Engineer: This site poses a mixed problem. Much of it is helix, where histidines, acids and a lysine crowd around a greasy patch, so a binder must fill the patch without setting like charges against each other. The target is a DUF3303 domain-containing protein from Flavobacteriales, and the binder is a nanobody.

Target sequence: MNRRIKLLWDFRGPAAKETAKHHAIHLKDFVKKEALALDIVGSNDLSEFHSVAFMVVEESMMIQIRDALLPHRGEVYVE

Starting nanobody sequence: QVQLQESGGGLVQAGGSLRLSCAASGTGLIIDEMGWYRQAPGKERELVASITILGRTKYADSVKGRFTISRDNAKNTVYLQMNSLKPEDTAVYYCAVDSFLIDYSTGPKRYWGQGTQVTVSS

This is the structural model for those sequences.
Amino acid sequence: MNRRIKLLWDFRGPAAKETAKHHAIHLKDFVKKEALALDIVGSNDLSEFHSVAFMVVEESMMIQIRDALLPHRGEVYVE
Amino acid sequence: QVQLQESGGGLVQAGGSLRLSCAASGTGLIIDEMGWYRQAPGKERELVASITILGRTKYADSVKGRFTISRDNAKNTVYLQMNSLKPEDTAVYYCAVDSFLIDYSTGPKRYWGQGTQVTVSS
């Protein structure tokens, strides 16, 4: 089976939390619009001024989605 | 902030073909859904075809089987191949793109081209 990749967007500063939440909304819309099989999208606060948005993709789709949405980093998704 | 460059319109005989192009450019942009709309004199602007960033397409019933939309994401360019043209396809064709900033500081916004005339003679 292909691995799953968690794509991450980092947001920093006083607006980090709100910006990460807004980005997660755009990512949910992208999943719906593109009819992607995986709907594992959200945001997390890592600290007071650092939040992330994330989207999990199948490895086979990773390059295409990376080039389209320009995440800051990626990691292998387990679970 | 998005600039759209449309090309490919003109005058063509019924049964002929045309290919429209629309290149989107701008600094710090993510180009999302792209498409073509048309407006004939005295009619409302209507969707002709649209294509998502990963290639999912929609077509107006009146053009299915005759028109093909495609896109080149490396060039941020959308194409409309129009075959078997009919006089009723005569209209101004508008490129439409949805775009937002790479830092996601604004929500998605739709941008329109200036329009290109397509005239199909009998």
């Amino acid at each position: 089976m292909n691995r799953r990749i968690k794509l991450l967007w980092d947001f920093r500063g006083p607006a980090a939390k709100e910006t990460a939440k807004h980005h997660a909304i755009h990512l949910k819309d992208f999943v719906k619009k593109e009819a992607l099989a995986l709907d594992i999208v959200g945001s997390n606060d890592l600290s007071e001024f650092h939040s992330v948005a994330f989207m999990v993709v199948e490895e086979s789709m990773m390059i295409q989605i990376r080039d389209a949405l320009l995440p800051h980093r990626g990691e292998v998704y387990v679970e | 902030q998005v600039q759209l460059q449309e090309s490919g319109g003109g005058l063509v005989q019924a049964g002929g073909s045309l290919r429209l192009s629309c290149a989107a450019s701008g600094t710090g942009l993510i180009i999302d859904e792209m498409g073509w709309y048309r407006q004939a004199p005295g009619k409302e602007r209507e969707l002709v075809a649209s294509i998502t960033i990963l290639g999912r397409t929609k077509y107006a019933d009146s053009v299915k089987g005759r028109f093909t939309i495609s896109r080149d994401n490396a060039k941020n360019t959308v194409y409309l191949q129009m075959n078997s043209l009919k006089p009723e396809d005569t209209a101004v064709y508008y490129c439409a793109v949805d775009s937002f900033l790479i830092d996601y500081s604004t929500g998605p916004k739709r941008y329109w081209g200036q329009g290109t005339q397509v005239t199909v003679s009998s």

Numbers count straight along each chain, not by an antibody scheme. What does the starting interface look like?

Analyst: Everything here is computed: the structures are models, and the changes in binding are predictions that nobody has observed. In the starting model, the binder's CDR2 residue L54 lies against the target's F30, E34 and Q64. In CDR1, D32 and E33 both form salt bridges with the target's K33, but D32 also sits near two target acids, D29 and E34. In CDR3, I102 rests on L70 and P108 on H26.

Engineer: Take D32Y in CDR1, G55A in CDR2 and Y104V in CDR3 together. How does that variant do?

Analyst: It scores below the template, which stays as it is. Y32 still lies against K33 but has no salt bridge with it. A55 loses G55's slight touch on E34. Y104 had rested on H23 and hydrogen-bonded to the backbone of L69, whereas V104 only grazes T19. Valine is too small and greasy to replace tyrosine's contacts, which may contribute, though the three mutations can't be separated.

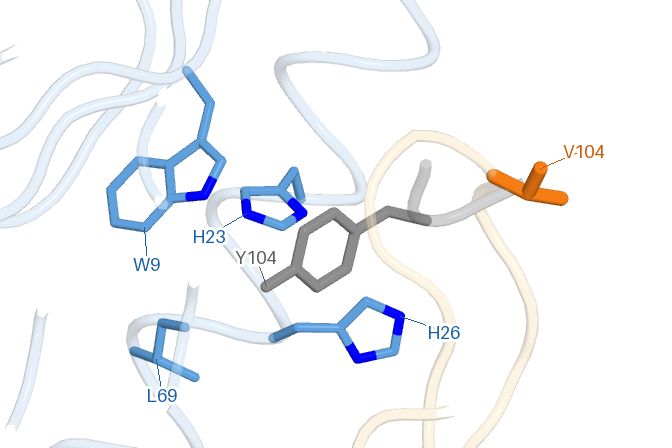
Close-up of Y104V, with the old side chain in gray, the new one in orange and the target's W9, H23, H26 and L69 in blue. The close-ups each come from a single predicted structure, whose polar contacts are dashed; the text counts only contacts that most of the models share.

Engineer: Next come three CDR3 mutations: Y104H, G107P and P108L.

Analyst: This variant scores above the template and replaces it. H104 rests on F11 and H23 and hydrogen-bonds to H23. P107 grazes H22 and H26, L108 keeps P108's place against H26, and I30 in CDR1 now reaches L70. Proline may stiffen the loop, but the gain belongs to the set, not to any one mutation.

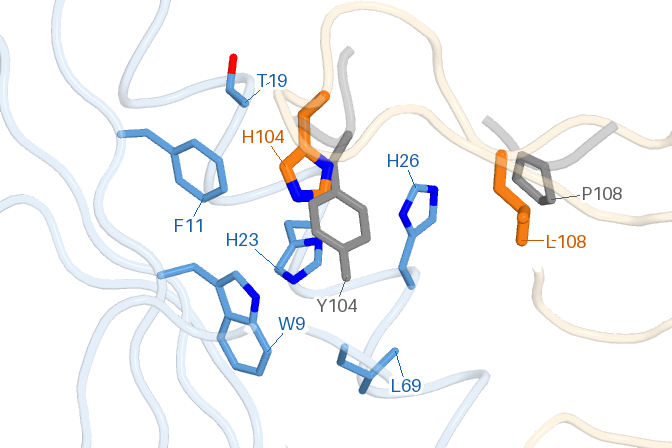
Close-up of Y104H and P108L beside the target's W9, F11, T19, H23, H26 and L69.

Engineer: Staying in CDR3, what about D103G with T106E?

Analyst: The pair is predicted to be advantageous, and it is carried forward. Neither old side chain had a steady contact. G103 now brushes F11 and T19, E106 makes hydrogen bonds to H22 and H26 through its own backbone, and S105 settles on H22. In exchange, H104 loses its contacts with F11 and H23. D32 is also no longer close to D29. Glycine's flexibility may let the loop settle this way, though T106E could matter as much.

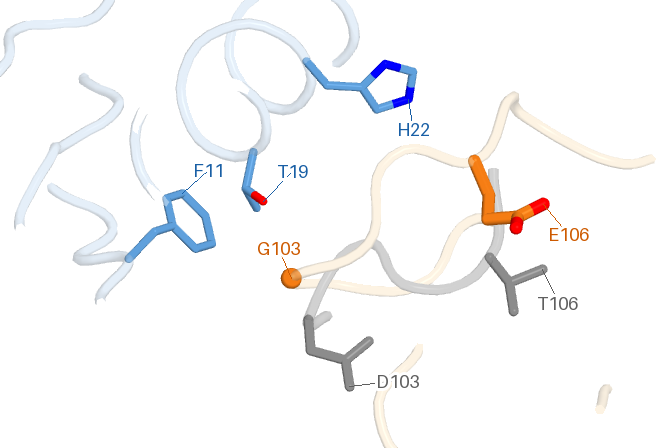
Close-up of D103G and T106E, the old binder laid onto the new pose, with the target's F11, T19 and H22.

Engineer: Now two charges go into CDR3: I102E and L108K.

Analyst: That variant scores below the template, so neither mutation is kept. I102 gives up L70, and E102 hydrogen-bonds to H72 instead. K108 gains a salt bridge with D29 but sits close to K33, which is also positive. E106 loses its backbone bond to H26, and D32 is back beside D29. Swapping greasy contact for charge probably costs more than it returns here, but the pair leaves the blame shared.

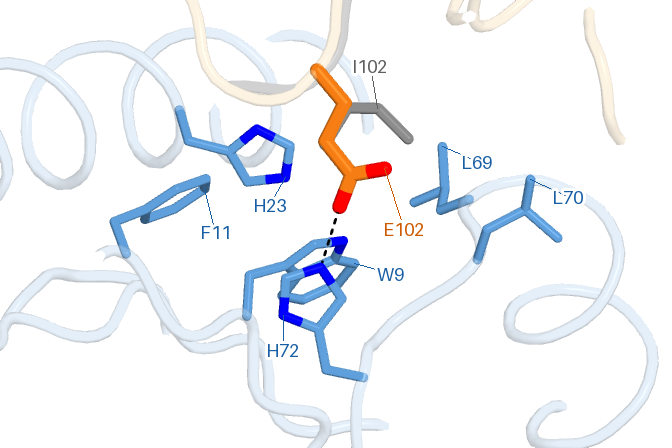
Close-up of I102E with the target's W9, F11, H23, L69, L70 and H72.

Engineer: And I102V with S105K?

Analyst: The two are predicted to be tolerated, with no clear change, and the template stands. V102 leans on H23 rather than L70, while K105 stays on H22 as S105 did. Valine is shorter than isoleucine but just as greasy, which may be why little is lost.

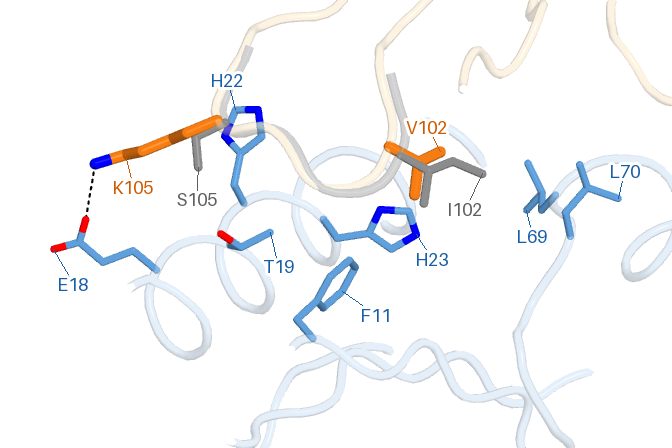
Close-up of I102V and S105K among the target's F11, E18, T19, H22, H23, L69 and L70.

Engineer: Three conservative mutations follow: I30V and D32E in CDR1, and E106Q in CDR3.

Analyst: Together they are predicted to be damaging, and the template is unchanged. I30 had rested on L69 and L70, but V30 only skims A68 and L69. E32 keeps the salt bridge with K33. Q106 keeps both hydrogen bonds to H22 and H26, as expected when the backbone makes them. The smaller valine is a plausible weak point, but nothing isolates it.

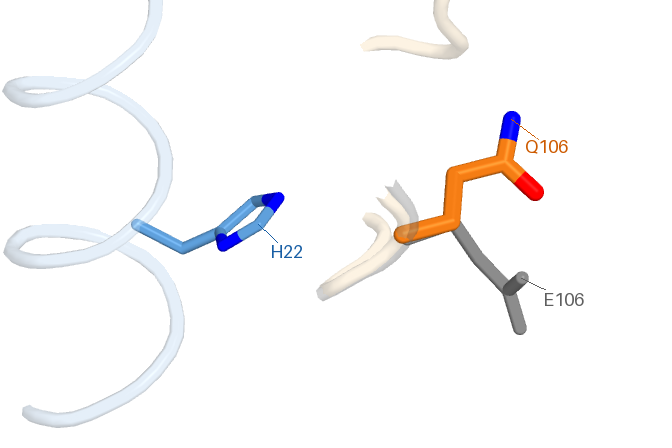
Close-up of E106Q with the target's H22.

Engineer: L54F is a single mutation in CDR2, trading leucine for a larger aromatic. What happens?

Analyst: It scores below the template, which stays. F54 keeps L54's contacts with F30, E34 and Q64, along with its backbone hydrogen bond to E34, and it adds L36, M61 and I65. More contact doesn't bring a better prediction here. Perhaps the ring is too bulky for the space.

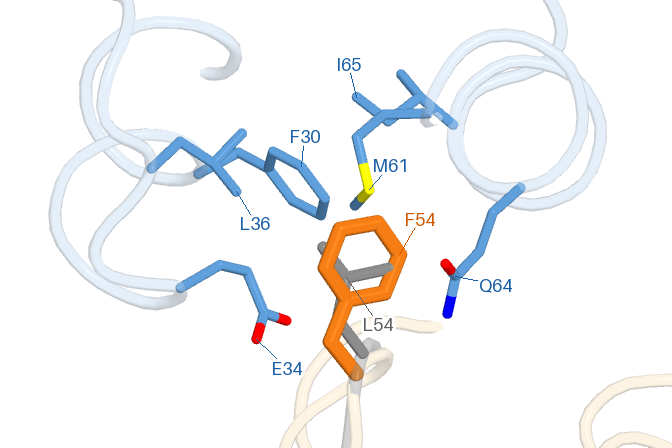
Close-up of L54F with the target's F30, E34, L36, M61, Q64 and I65.

Engineer: Back in CDR1, D32Q removes a charge but stays polar.

Analyst: There is no real difference in score, and D32 remains in the template. The salt bridge with K33 goes, as does the closeness to E34. Q32 instead hydrogen-bonds through its side chain to the backbone of D29 and rests on F30. One polar link seems to stand in for another.

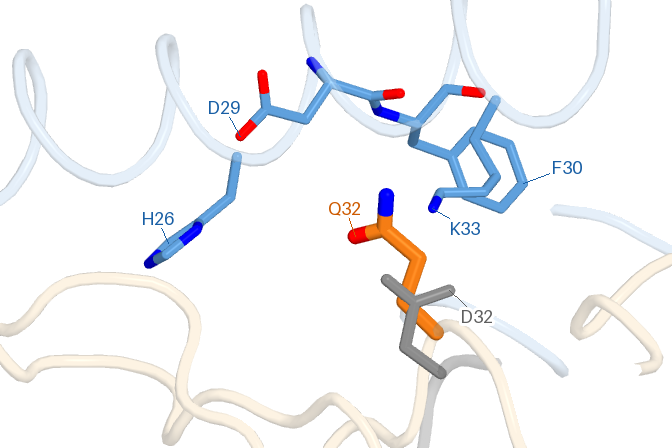
Close-up of D32Q with the target's H26, D29, F30 and K33.

Engineer: H104Y restores the starting residue in the present CDR3. Does it matter?

Analyst: Hardly: it is predicted to be tolerated, and the template keeps H104. Either side chain only grazes T19 and H22, so there is little contact to win or lose.

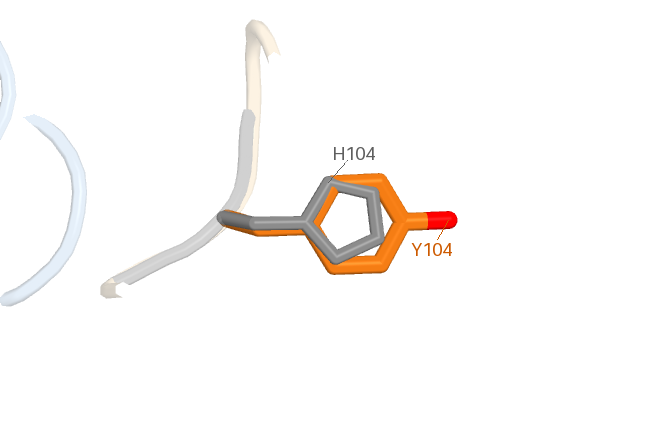
Close-up of H104Y, with no target residue near enough to be drawn.

Engineer: How about two polar side chains in CDR3, F100Q and I102N?

Analyst: This variant scores below the template and is dropped. F100 had rested on H26, which Q100 only skims along with H23. I102 loses L70, and N102 finds no steady partner. H104 does pick up W9, H23 and a hydrogen bond to the backbone of L69. However, I30 leaves L69, S105 leaves H22, and E106 loses its backbone bond to H22. Polar groups probably suit this greasy edge poorly, though the two mutations share the result.

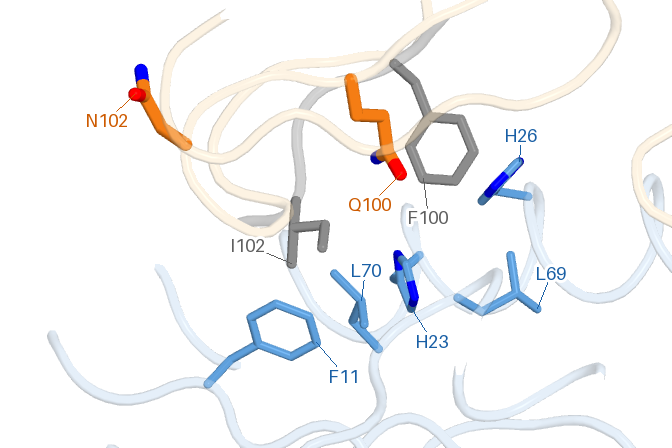
Close-up of F100Q and I102N with the target's F11, H23, H26, L69 and L70.

Engineer: L54V makes the CDR2 residue smaller but keeps it greasy.

Analyst: It scores far below the template, which stays. The model finds no placement it can trust, so there are no new contacts to read. L54 had held F30, E34 and Q64, and valine is probably too short to fill that space.

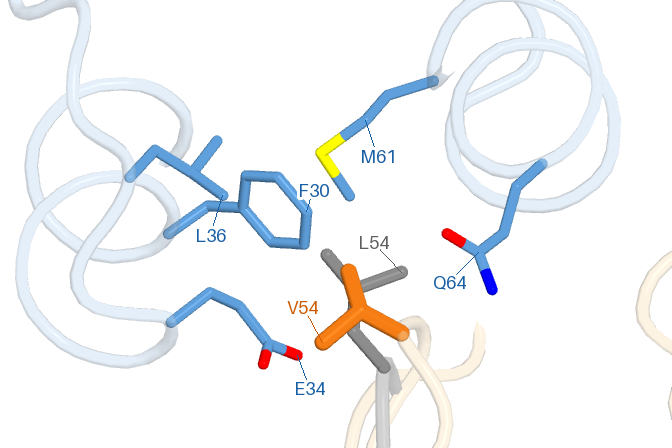
Close-up of L54V with the target's F30, E34, L36, M61 and Q64.

Engineer: G103S and P107K both alter the CDR3 backbone's character. What is the prediction?

Analyst: The pair is predicted to be damaging, and the template is kept. S103 touches T19 lightly but no longer F11, K107 touches H26 but not H22, and E106 loses its backbone bond to H22. Giving up glycine's freedom or proline's stiffness may unsettle the loop, and the pair can't say which.

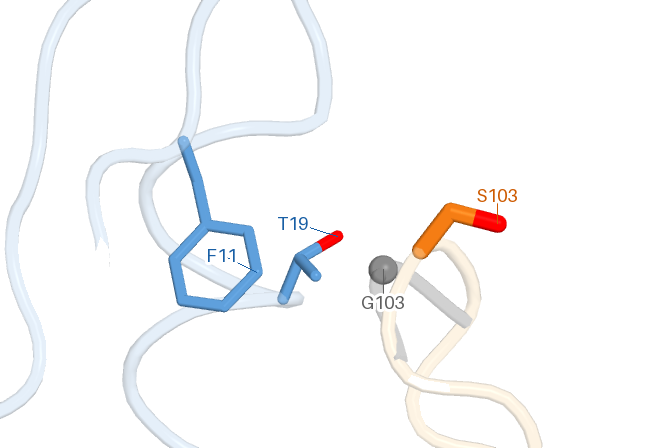
Close-up of G103S with the target's F11 and T19.

Engineer: Now one mutation in each loop: I30R, L54N and F100L.

Analyst: That scores far below the template, so all three are discarded. The model again gives no dependable pose, and the new contacts are unknown. The old side chains had covered L69 and L70, the F30 and Q64 patch, and H26. Putting polar arginine and asparagine where greasy residues sat is a likely cause, but the mutations can't be told apart.

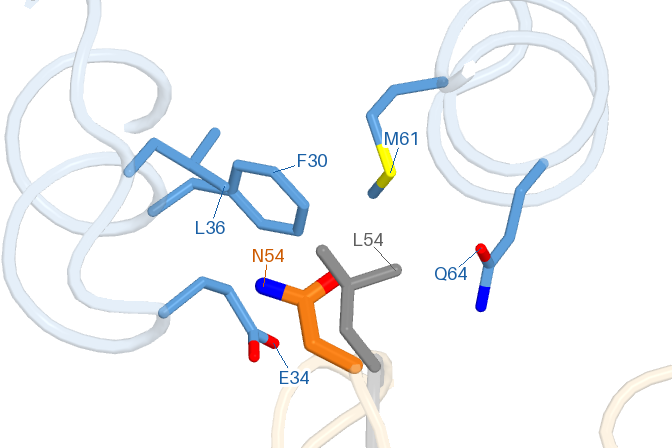
Close-up of L54N, the variant laid onto the earlier design's pose, with the target's F30, E34, L36, M61 and Q64.

Engineer: Consider T52I and L54A in CDR2 with G103Q in CDR3.

Analyst: This variant is predicted to be severely damaging, and the template holds. No pose is reliable here either. T52 had rested on K33 and E34 and hydrogen-bonded to E34, which isoleucine's side chain can't do. Alanine is also much smaller than leucine. Either change could hurt, and G103Q isn't cleared.

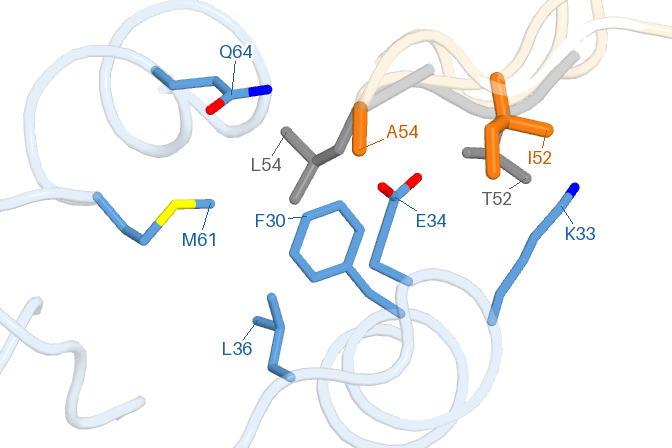
Close-up of T52I and L54A with the target's F30, K33, E34, L36, M61 and Q64.

Engineer: I102M and L108Y keep CDR3 largely greasy but change its shapes.

Analyst: They score below the template together, and it stays. M102 touches both H23 and L70, while Y108 rests on H26 and hydrogen-bonds to K33. Those contacts look richer than before, so they don't explain the drop.

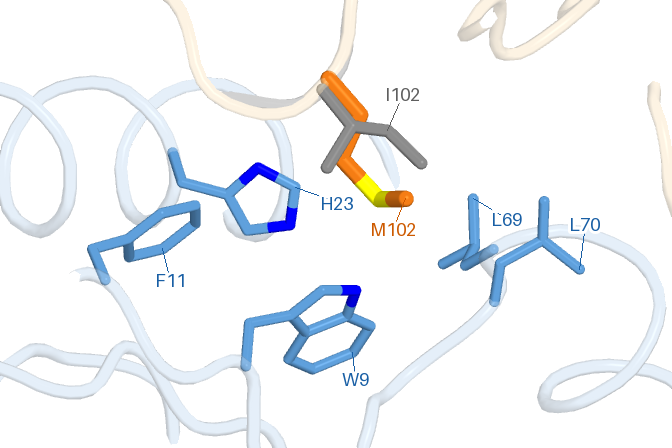
Close-up of I102M with the target's W9, F11, H23, L69 and L70.

Engineer: And R56N in CDR2 with S105Q in CDR3?

Analyst: About level with the template, which is retained. R56 had lain against E34, and N56 hydrogen-bonds to it instead. Q105 keeps H22 and adds E18 and T19. Both positions remain polar, which may be enough at these spots.

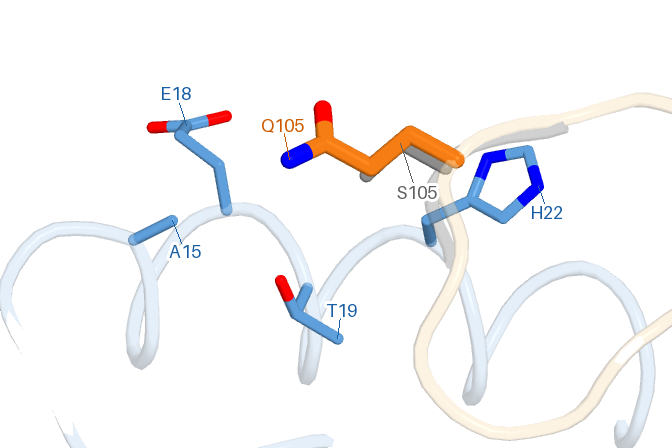
Close-up of S105Q with the target's A15, E18, T19 and H22.

Engineer: F100I swaps an aromatic for a branched aliphatic in CDR3.

Analyst: It is predicted to be tolerated, neither better nor worse, and F100 stays in the template. I100 still rests on H26. Elsewhere, I30 loses L70, and D32 is no longer close to E34. A bulky greasy side chain seems to suffice without the ring.

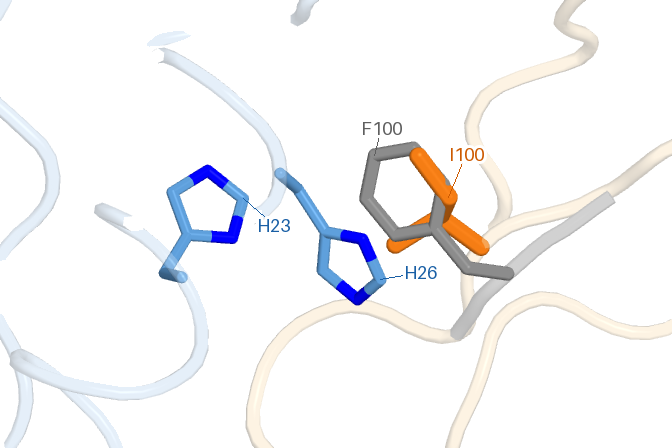
Close-up of F100I with the target's H23 and H26.

Engineer: D32L in CDR1 replaces the acid with a greasy side chain.

Analyst: This one scores above the template and becomes the new one. D32's salt bridge with K33 goes, and so does its closeness to E34. L32 lies against D29, F30 and K33. D98 in CDR3 now forms a salt bridge with K33, and L108 reaches D29, while T52 leaves K33. Greasy contact without a nearby like charge probably helps. Since D32Q only broke even, losing the charge alone doesn't seem to be enough.

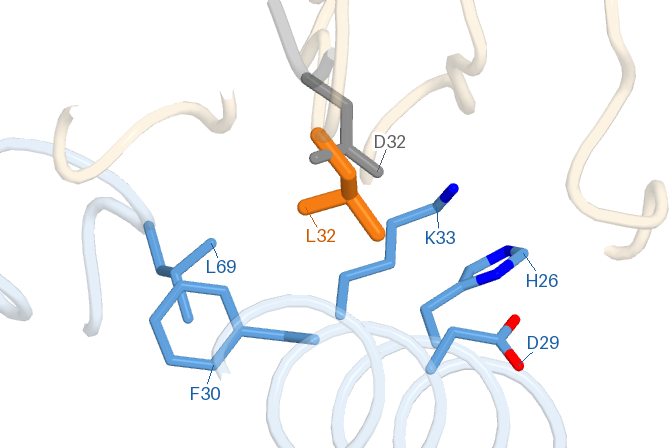
Close-up of D32L with the target's H26, D29, F30, K33 and L69.

Engineer: Which design is best overall, and how far has it come?

Analyst: It is this D32L template, which also carries D103G, Y104H, T106E, G107P and P108L. It is predicted to bind far better than the starting design, and its modelled interface is confident.

Best design sequence: QVQLQESGGGLVQAGGSLRLSCAASGTGLIILEMGWYRQAPGKERELVASITILGRTKYADSVKGRFTISRDNAKNTVYLQMNSLKPEDTAVYYCAVDSFLIGHSEPLKRYWGQGTQVTVSS

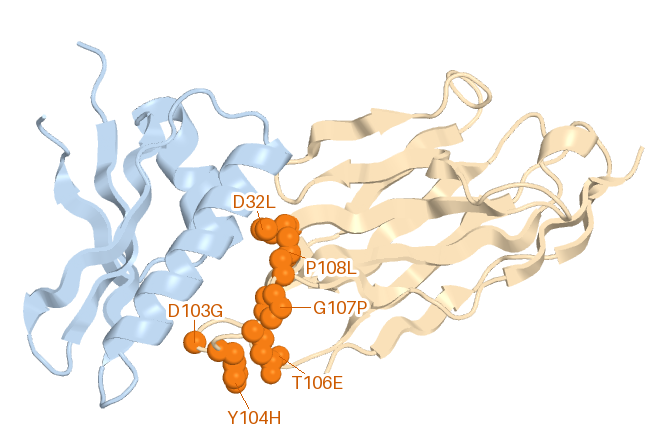
The whole final complex, with the target in pale blue, the binder in pale orange and the side chains that differ from the start as orange spheres.

Engineer: What, then, does this target want from a binder?

Analyst: The predictions favor leucine at position 54 above all, set against F30, E34, Q64 and I65. Phenylalanine scores lower and valine far lower, while alanine and asparagine appear only in variants that fail badly. At 32, they favor a greasy leucine over F30 and K33, with glutamine merely matching the original acid. K33 still wants an acidic partner, and E33 and D98 supply it in the final model, although neither was varied.

Position 102 should probably stay greasy to meet L70 or H23. Valine is tolerated alongside S105K, while glutamate and asparagine appear only in losing pairs. So does methionine, so being greasy isn't a guarantee. At 100, phenylalanine or isoleucine serves against H26. Positions 56 and 105 accept other polar side chains, and 104 takes histidine or tyrosine equally in the later template.

G103, E106, P107 and L108 arrived in winning groups, so their separate worth is unproven, but no change tried there has helped since. The things to avoid are a poorly sized residue at 54, polar replacements along the greasy edge, and positive charge near K33. R110 already sits close to that lysine in the final model, a flaw that no variant has tested.